The target is a type II toxin-antitoxin system RelE/ParE family toxin from the Terrabacteria group, possibly a single domain of it.

Target sequence: MRYRIRFTAEAQREGNRLPGHVRQRILRLVEGQAADPYPTEAVELRDCPGFHRIRVDRRRLVYFVDEDAGIVWIIRTGLKHGPEFYQDLPSPG

Starting nanobody, numbered sequentially along the chain: QVQLVESGGGLVQAGGSLRLSCAASGFTGKIPANWWYRQAPGKEREWVAAIVSSGGSTWYADSVKGRFTISRDNAKNTVYLQMNSLKPEDTAVYYCNVFTSRGGPGPEFYWGQGTQVTVSA

Backbone model:
């Protein structure tokens, strides 16, 4: 099965600010996700099930797989810190 | 125009049941994932349950496994949380959250206003 790869606006902005070699590693990793979105190094987030992270050069790539649409959504590309990630979800109201 | 509305909260005695609803309106496209979170006074927000569109996969926090069930009604664009065998420690404001496109190419997280659940001894 082949997945389409889509980046959120925030993921694109974060990626544009990364060192070029880190961005290229992320792009190569993400290209492989079209065929297999769950490489061995992917870890499901405990505080937001359905989302996964991969460590790239001391940073985190966070993604979500929409199986019904056949899309891998790249959510974040530059996080240097761990599990506080989903404490940054938009607040109610 | 994009809106999530939680309902079904209230006061219930321990051992009782409540069914929370989260109605989504104004969204375009398919909603690929829904979560319930809760937050008790003075505590950090914690996730409770999740459901994703693919295959109907569901997840539950350990503290609610076997007692809570998440489900969805795609025709009504509504997610439910059936809460059984309620305990005083389940007392919190419950929030639903969705991850979906907003008429554009990329998805975002959207939150409801929350519904209060109070479980008395």

Every structure and every verdict on binding here comes from computation, with no experimental measurement behind it.

With W35Q+S53T, the modelled interaction gets weaker. In the starting binder, Trp35 of CDR1 hydrogen-bonds to the backbone of target Pro49 and lies against target Phe51, while Ser53 of CDR2 only grazes target Asp66 and Asp68. The variant has no reliable pose to inspect. Losing the indole is the likelier cause, since glutamine cannot supply its broad hydrophobic face, but the two replacements are not separated.

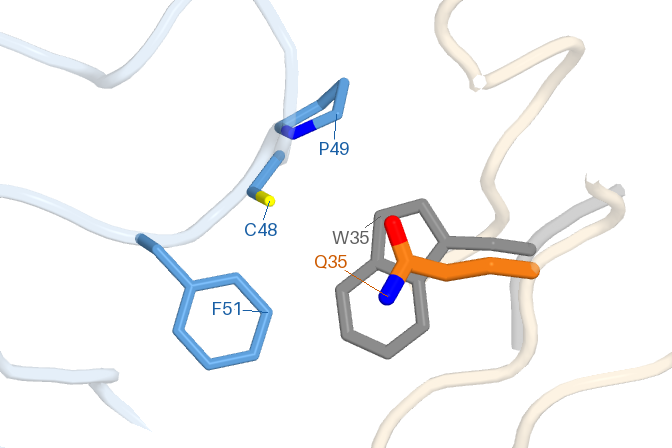
W35Q beside target Cys48, Pro49 and Phe51, with the old side chain in gray, the new one in orange and target residues in blue. Dashes in these pictures mark polar contacts in a single prediction; only those that persist from model to model count as bonds in the text.

P105A leaves the modelled interaction about where it was, and the starting design remains the current lead. Pro105, in CDR3, has no consistent contact with the target, so there may be little to lose, although the alanine variant's placement is too uncertain to confirm that.

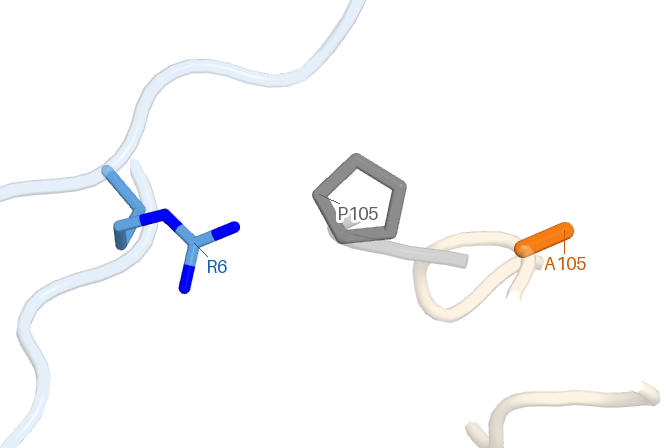
P105A laid onto the earlier design's pose, near target Arg6.

A33S+W59L makes no appreciable difference to the modelled interaction. Serine at CDR1 position 33 meets target Phe64 as alanine did, and leucine at CDR2 position 59 takes over the tryptophan's contact with target Pro49. Binder Val52 also reaches Pro49, while binder Ser54 loses target Glu67. Position 59 does not appear to need a large ring.

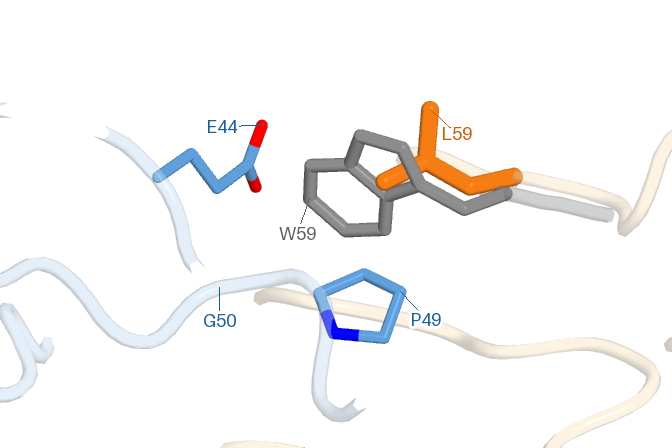
W59L with target Glu44, Pro49 and Gly50.

The pair S54Y+P105W weakens the modelled interaction. Ser54 of CDR2 sits against target Glu67, whereas Pro105 has no regular partner. Both become bulky aromatics, which may be hard to accommodate, but the variant cannot be placed with confidence and the contacts do not say which is responsible.

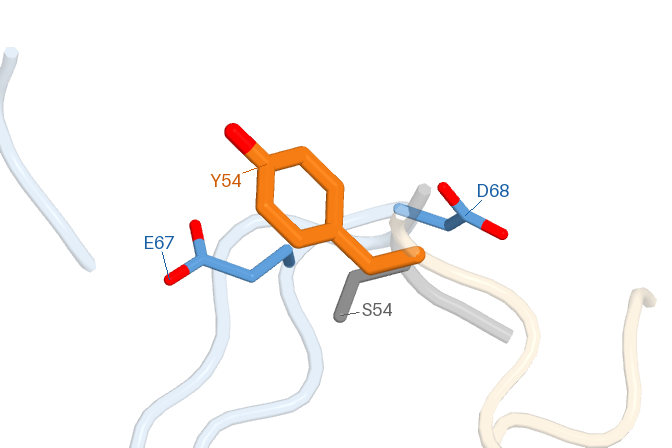
S54Y next to target Glu67 and Asp68.

W59N strengthens the modelled interaction and becomes the current lead. Asparagine rests on target Pro49 just as tryptophan did, so no new contact explains the gain. Plausibly a compact polar side chain suits this spot, near the target's acidic Glu44, better than a large indole.

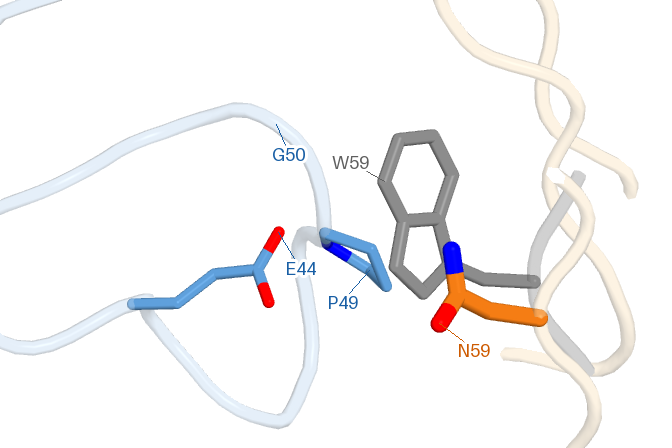
W59N alongside target Glu44, Pro49 and Gly50.

For S57R+N59W, the modelled interaction is weaker than in the current lead. Ser57 of CDR2 has no lasting target contact, and Asn59 touches target Pro49; where their successors lie is uncertain. Restoring tryptophan undoes the preceding gain, which could account for the result without any harm from the arginine.

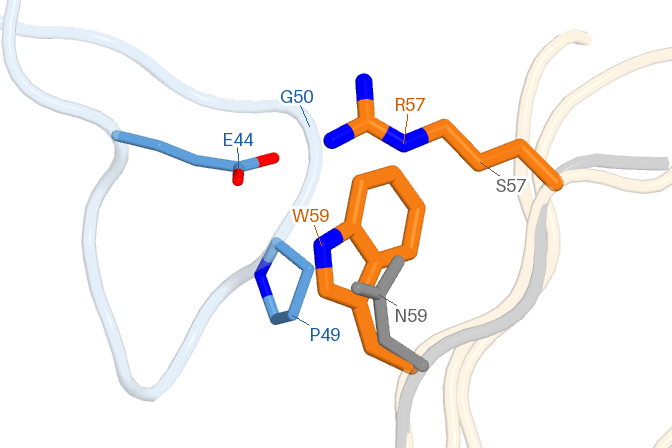
S57R+N59W laid onto the earlier design's pose, with target Glu44, Pro49 and Gly50.

A33I+P107V makes the modelled interaction much weaker. In the current lead, Ala33 sits against target Phe64, and Pro107 of CDR3 against target Thr8 and Trp73. Both replacements put branched side chains at existing contacts, so crowding is conceivable, but no dependable pose emerges and this variant alone cannot assign the blame.

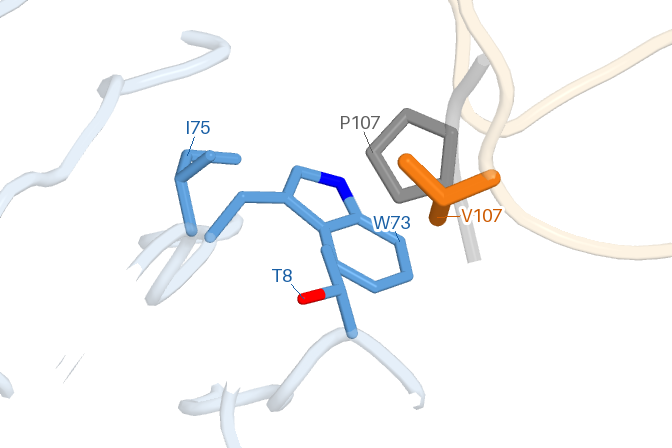
P107V among target Thr8, Trp73 and Ile75.

With P32L+P105R, the modelled interaction is essentially unchanged, though the binder shifts on the target. Leu32 in CDR1 keeps the proline's contacts with target Phe64 and Asp66, and binder Lys30 gains a salt bridge to Asp66. Position 105, which had only brushed target Arg6 and Trp73, now brings a positive charge close to target Arg13. Other packing contacts come and go, and the gains and losses may simply cancel.

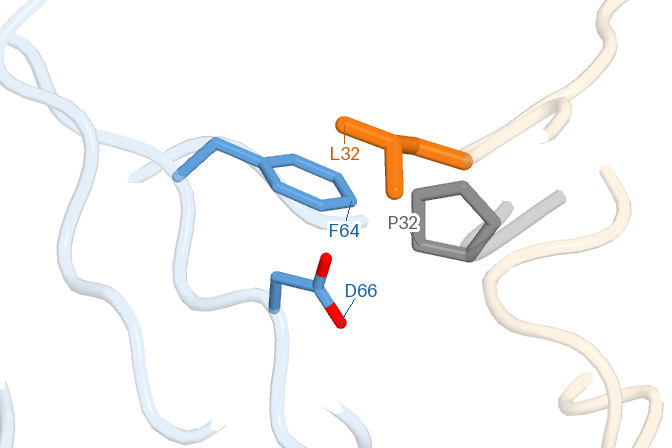
P32L against target Phe64 and Asp66.

N97L+P105R gives a stronger modelled interaction, and both replacements enter the current lead. At the base of CDR3, Asn97 had no stable contact, whereas leucine just reaches target Leu89. Arg105 has no steady partner. Binder Val52 gains target Phe64, and binder Trp35 loses its packing against target Pro49. A hydrophobic residue near Leu89 makes chemical sense, but such light contact explains little, and neither replacement is tested alone.

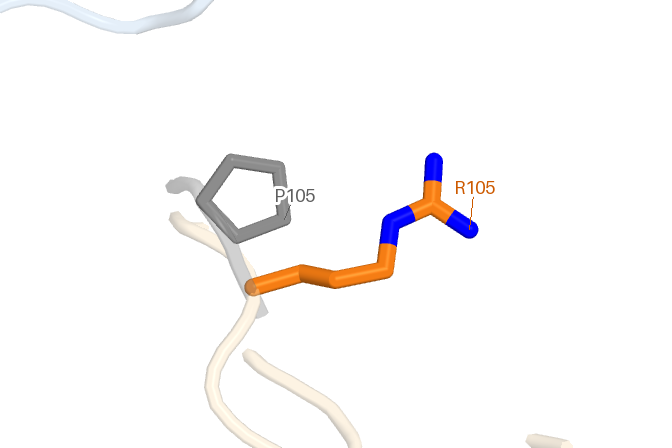
P105R, with no target residue close enough to be drawn.

The replacements P32L+P107T strengthen the modelled interaction further and are carried forward. Leu32 again preserves the contacts with target Phe64 and Asp66, and Thr107 stays on target Trp73, while binder Phe99 loses target Ile75. The salt bridge from binder Lys30 to Asp66 appears in both variants that introduce Leu32, suggesting that removing the proline lets CDR1 settle differently. The credit still belongs to the pair.

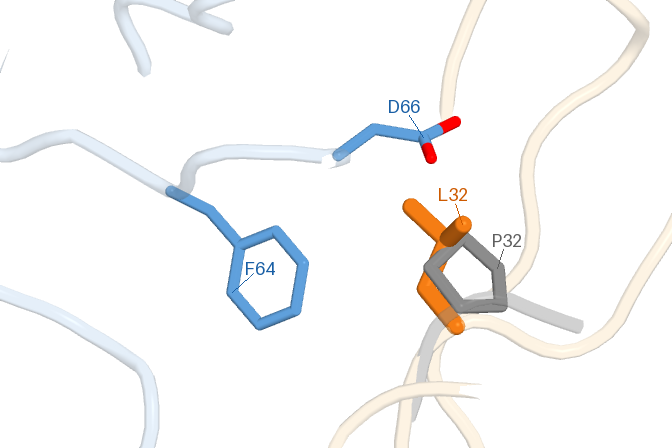
P32L beside target Phe64 and Asp66.

T107V yields a stronger modelled interaction and becomes the current lead. Both side chains lie on target Trp73, and they have nearly the same shape. Exchanging a hydroxyl for a methyl group probably gives the indole a better nonpolar partner without demanding more room. It also casts suspicion on Ile33 in the earlier A33I+P107V variant.

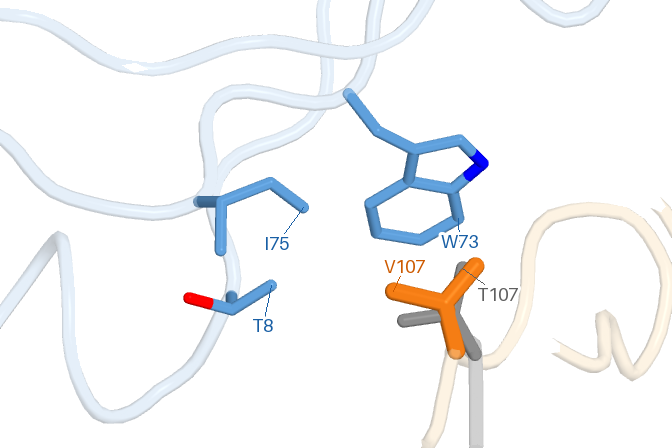
T107V with target Thr8, Trp73 and Ile75.

With A33I+S57R, the modelled interaction weakens. Ile33 reaches beyond alanine's partner, target Phe64, to target Gly50 and Phe51. Arg57 forms a salt bridge with target Glu44 where serine had no steady contact, and new hydrogen bonds appear elsewhere. However, binder Leu32 loses target Asp66 and binder Trp111 loses target Leu89. The added contacts may reflect a strained fit.

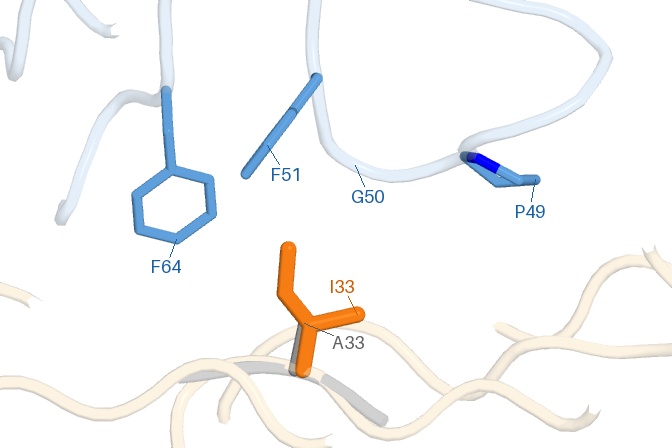
A33I near target Pro49, Gly50, Phe51 and Phe64.

A33I+N59W also produces a weaker modelled interaction. Here Ile33 touches only target Phe64. Trp59 extends from target Pro49 to Gly50 and Glu44, hydrogen-bonding to the latter, while binder Ala50 loses Pro49 and Trp111 again loses target Leu89. The two larger side chains seem to gain local contact at their neighbours' expense.

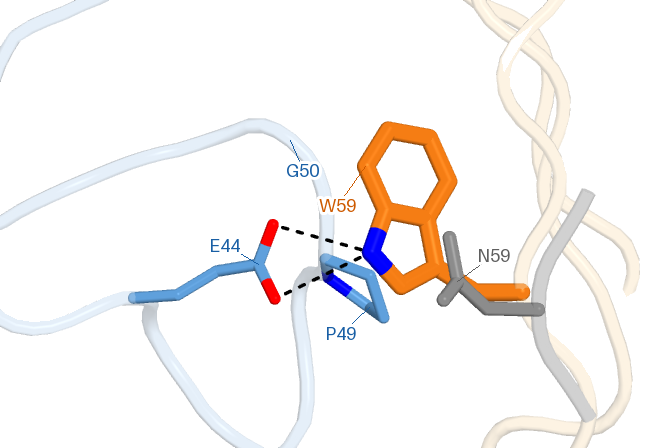
N59W against target Glu44, Pro49 and Gly50.

A33I on its own weakens the modelled interaction sharply. Isoleucine presses on target Gly50 and Phe51 as well as Phe64, with no other contact changing. The likeliest reading is that this space fits alanine or serine but is too tight for a branched side chain. This could explain why every variant carrying Ile33 loses ground, though not why two of the pairs lose less.

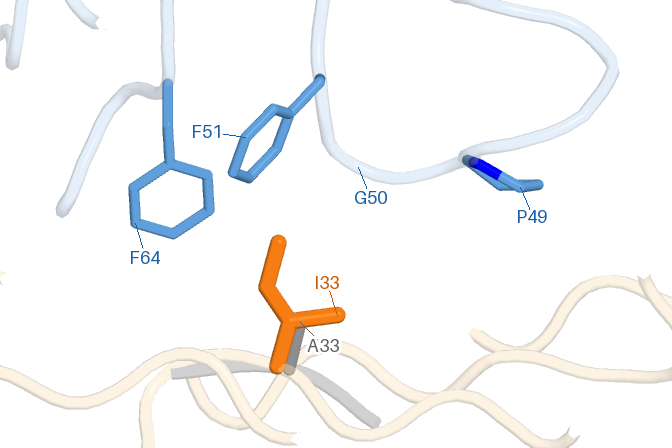
A33I surrounded by target Pro49, Gly50, Phe51 and Phe64.

After S57R+G106S, the modelled interaction holds level, and the current lead stays. Arg57 again pairs with target Glu44, and the backbone of binder Gly104 gains a hydrogen bond to target Arg6. Ser106 in CDR3 skims target Trp73 as glycine did. The salt bridge brings no evident net benefit, perhaps because both charges are already well served by water.

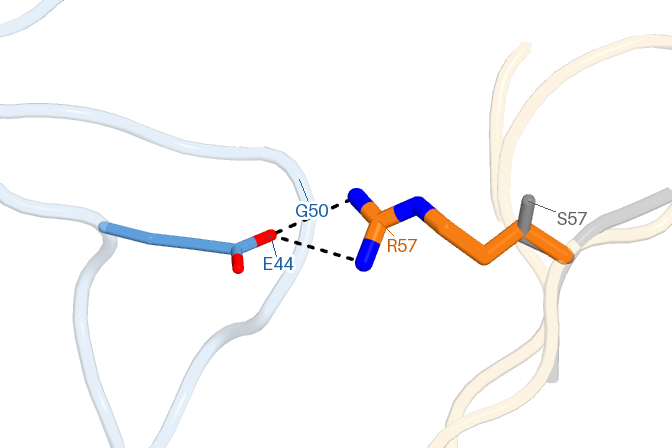
S57R near target Glu44 and Gly50.

V107L+F109L leaves the modelled interaction far weaker. Leu107 still meets target Trp73, but in place of Phe109 lying against target Phe51 and Phe85, Leu109 only grazes target Leu89 and Pro90. In the binder framework, Tyr37 loses target Tyr86 and Trp111 loses Leu89. Breaking up the aromatic cluster is the most visible damage, although the longer side chain at 107 may contribute.

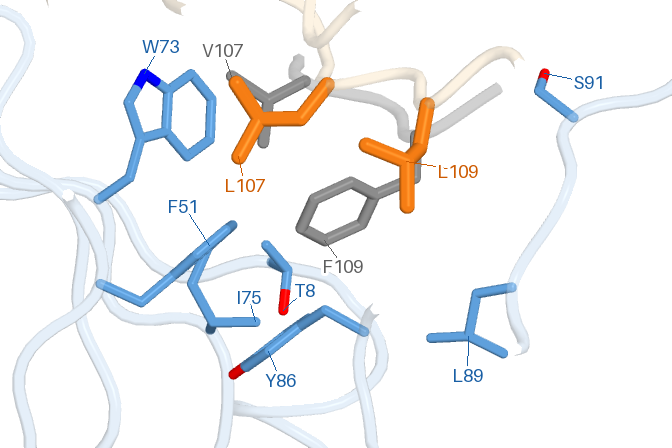
V107L+F109L with target Thr8, Phe51, Trp73, Ile75, Tyr86, Leu89 and Ser91.

With L32I+V107F, the modelled interaction becomes much weaker and the binder moves. Ile32 keeps target Asp66 but loses Phe64, while Phe107 remains on target Trp73. Binder Ser54 and Gly55 gain hydrogen bonds to target Asp66 and Asp68, respectively. Against that, the Lys30 salt bridge breaks, and binder Trp35 and Tyr37 lose their holds on target Cys48 and Asp47. Either the larger ring or the altered branching could be displacing the binder.

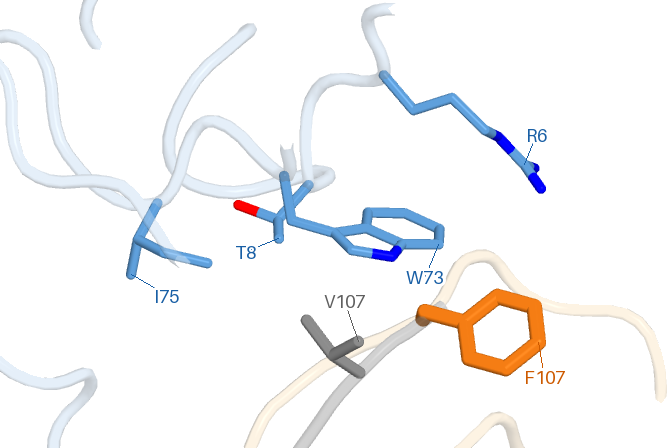
V107F among target Arg6, Thr8, Trp73 and Ile75.

N59L+G104Q weakens the modelled interaction. Leu59 keeps the contact with target Pro49 but gives up asparagine's polarity. Gly104 of CDR3 lightly touches target Arg6, Ile71 and Trp73, whereas glutamine finds no consistent partner; binder Arg45 gains target Pro92. The loss could reflect a polar preference at 59, a need for glycine's flexibility at 104, or both.

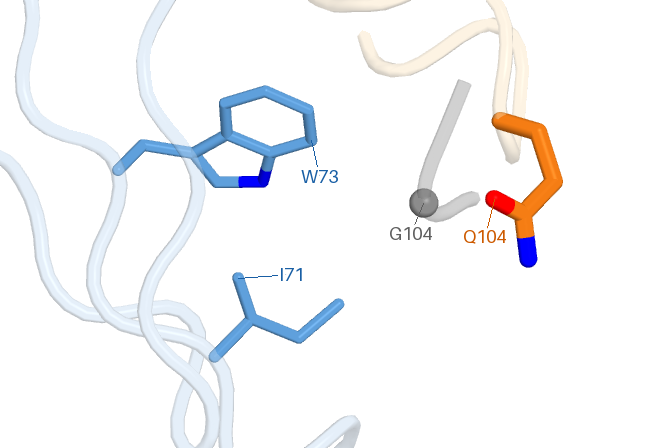
G104Q near target Ile71 and Trp73.

The best design overall is the lead established by T107V, which differs from the start by P32L+W59N+N97L+P105R+P107V. Its modelled interaction is far stronger than the starting design's, and its interface is predicted with confidence.

Final sequence: QVQLVESGGGLVQAGGSLRLSCAASGFTGKILANWWYRQAPGKEREWVAAIVSSGGSTNYADSVKGRFTISRDNAKNTVYLQMNSLKPEDTAVYYCLVFTSRGGRGVEFYWGQGTQVTVSA

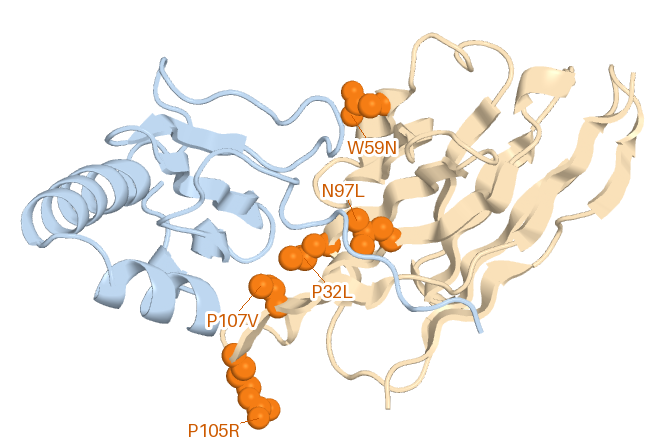
The whole final complex, with the target in pale blue, the binder in pale orange and the side chains that differ from the start as orange spheres.

The predictions favor a binder that covers the target's aromatic surface with closely fitted side chains. Binder Trp35, Phe99 and Phe109 converge on target Phe51, with Trp35 also hydrogen-bonding to the Pro49 backbone, and these rings are best kept. Target Phe64 is covered by binder Leu32, Ala33, Val52 and Phe99, and next to them Lys30 pairs with target Asp66. The framework matters too: binder Tyr37 and Trp47 hold the target loop around Asp47 and Pro49, while Arg45, Tyr95 and Trp111 engage the stretch from Tyr86 to Pro90 through packing and backbone hydrogen bonds.

The clearest predicted preferences are a very small residue at binder position 33, compact polar asparagine at 59 against target Pro49, and small hydrophobic valine at 107 against target Trp73. Leu32, Leu97 and Arg105 are supported only as members of pairs. The predictions argue against isoleucine at 33 and tryptophan at 59 and, less directly, against enlarging 107 or removing the rings at 35 and 109. Extra contacts or a peripheral salt bridge do not by themselves promise stronger predicted binding.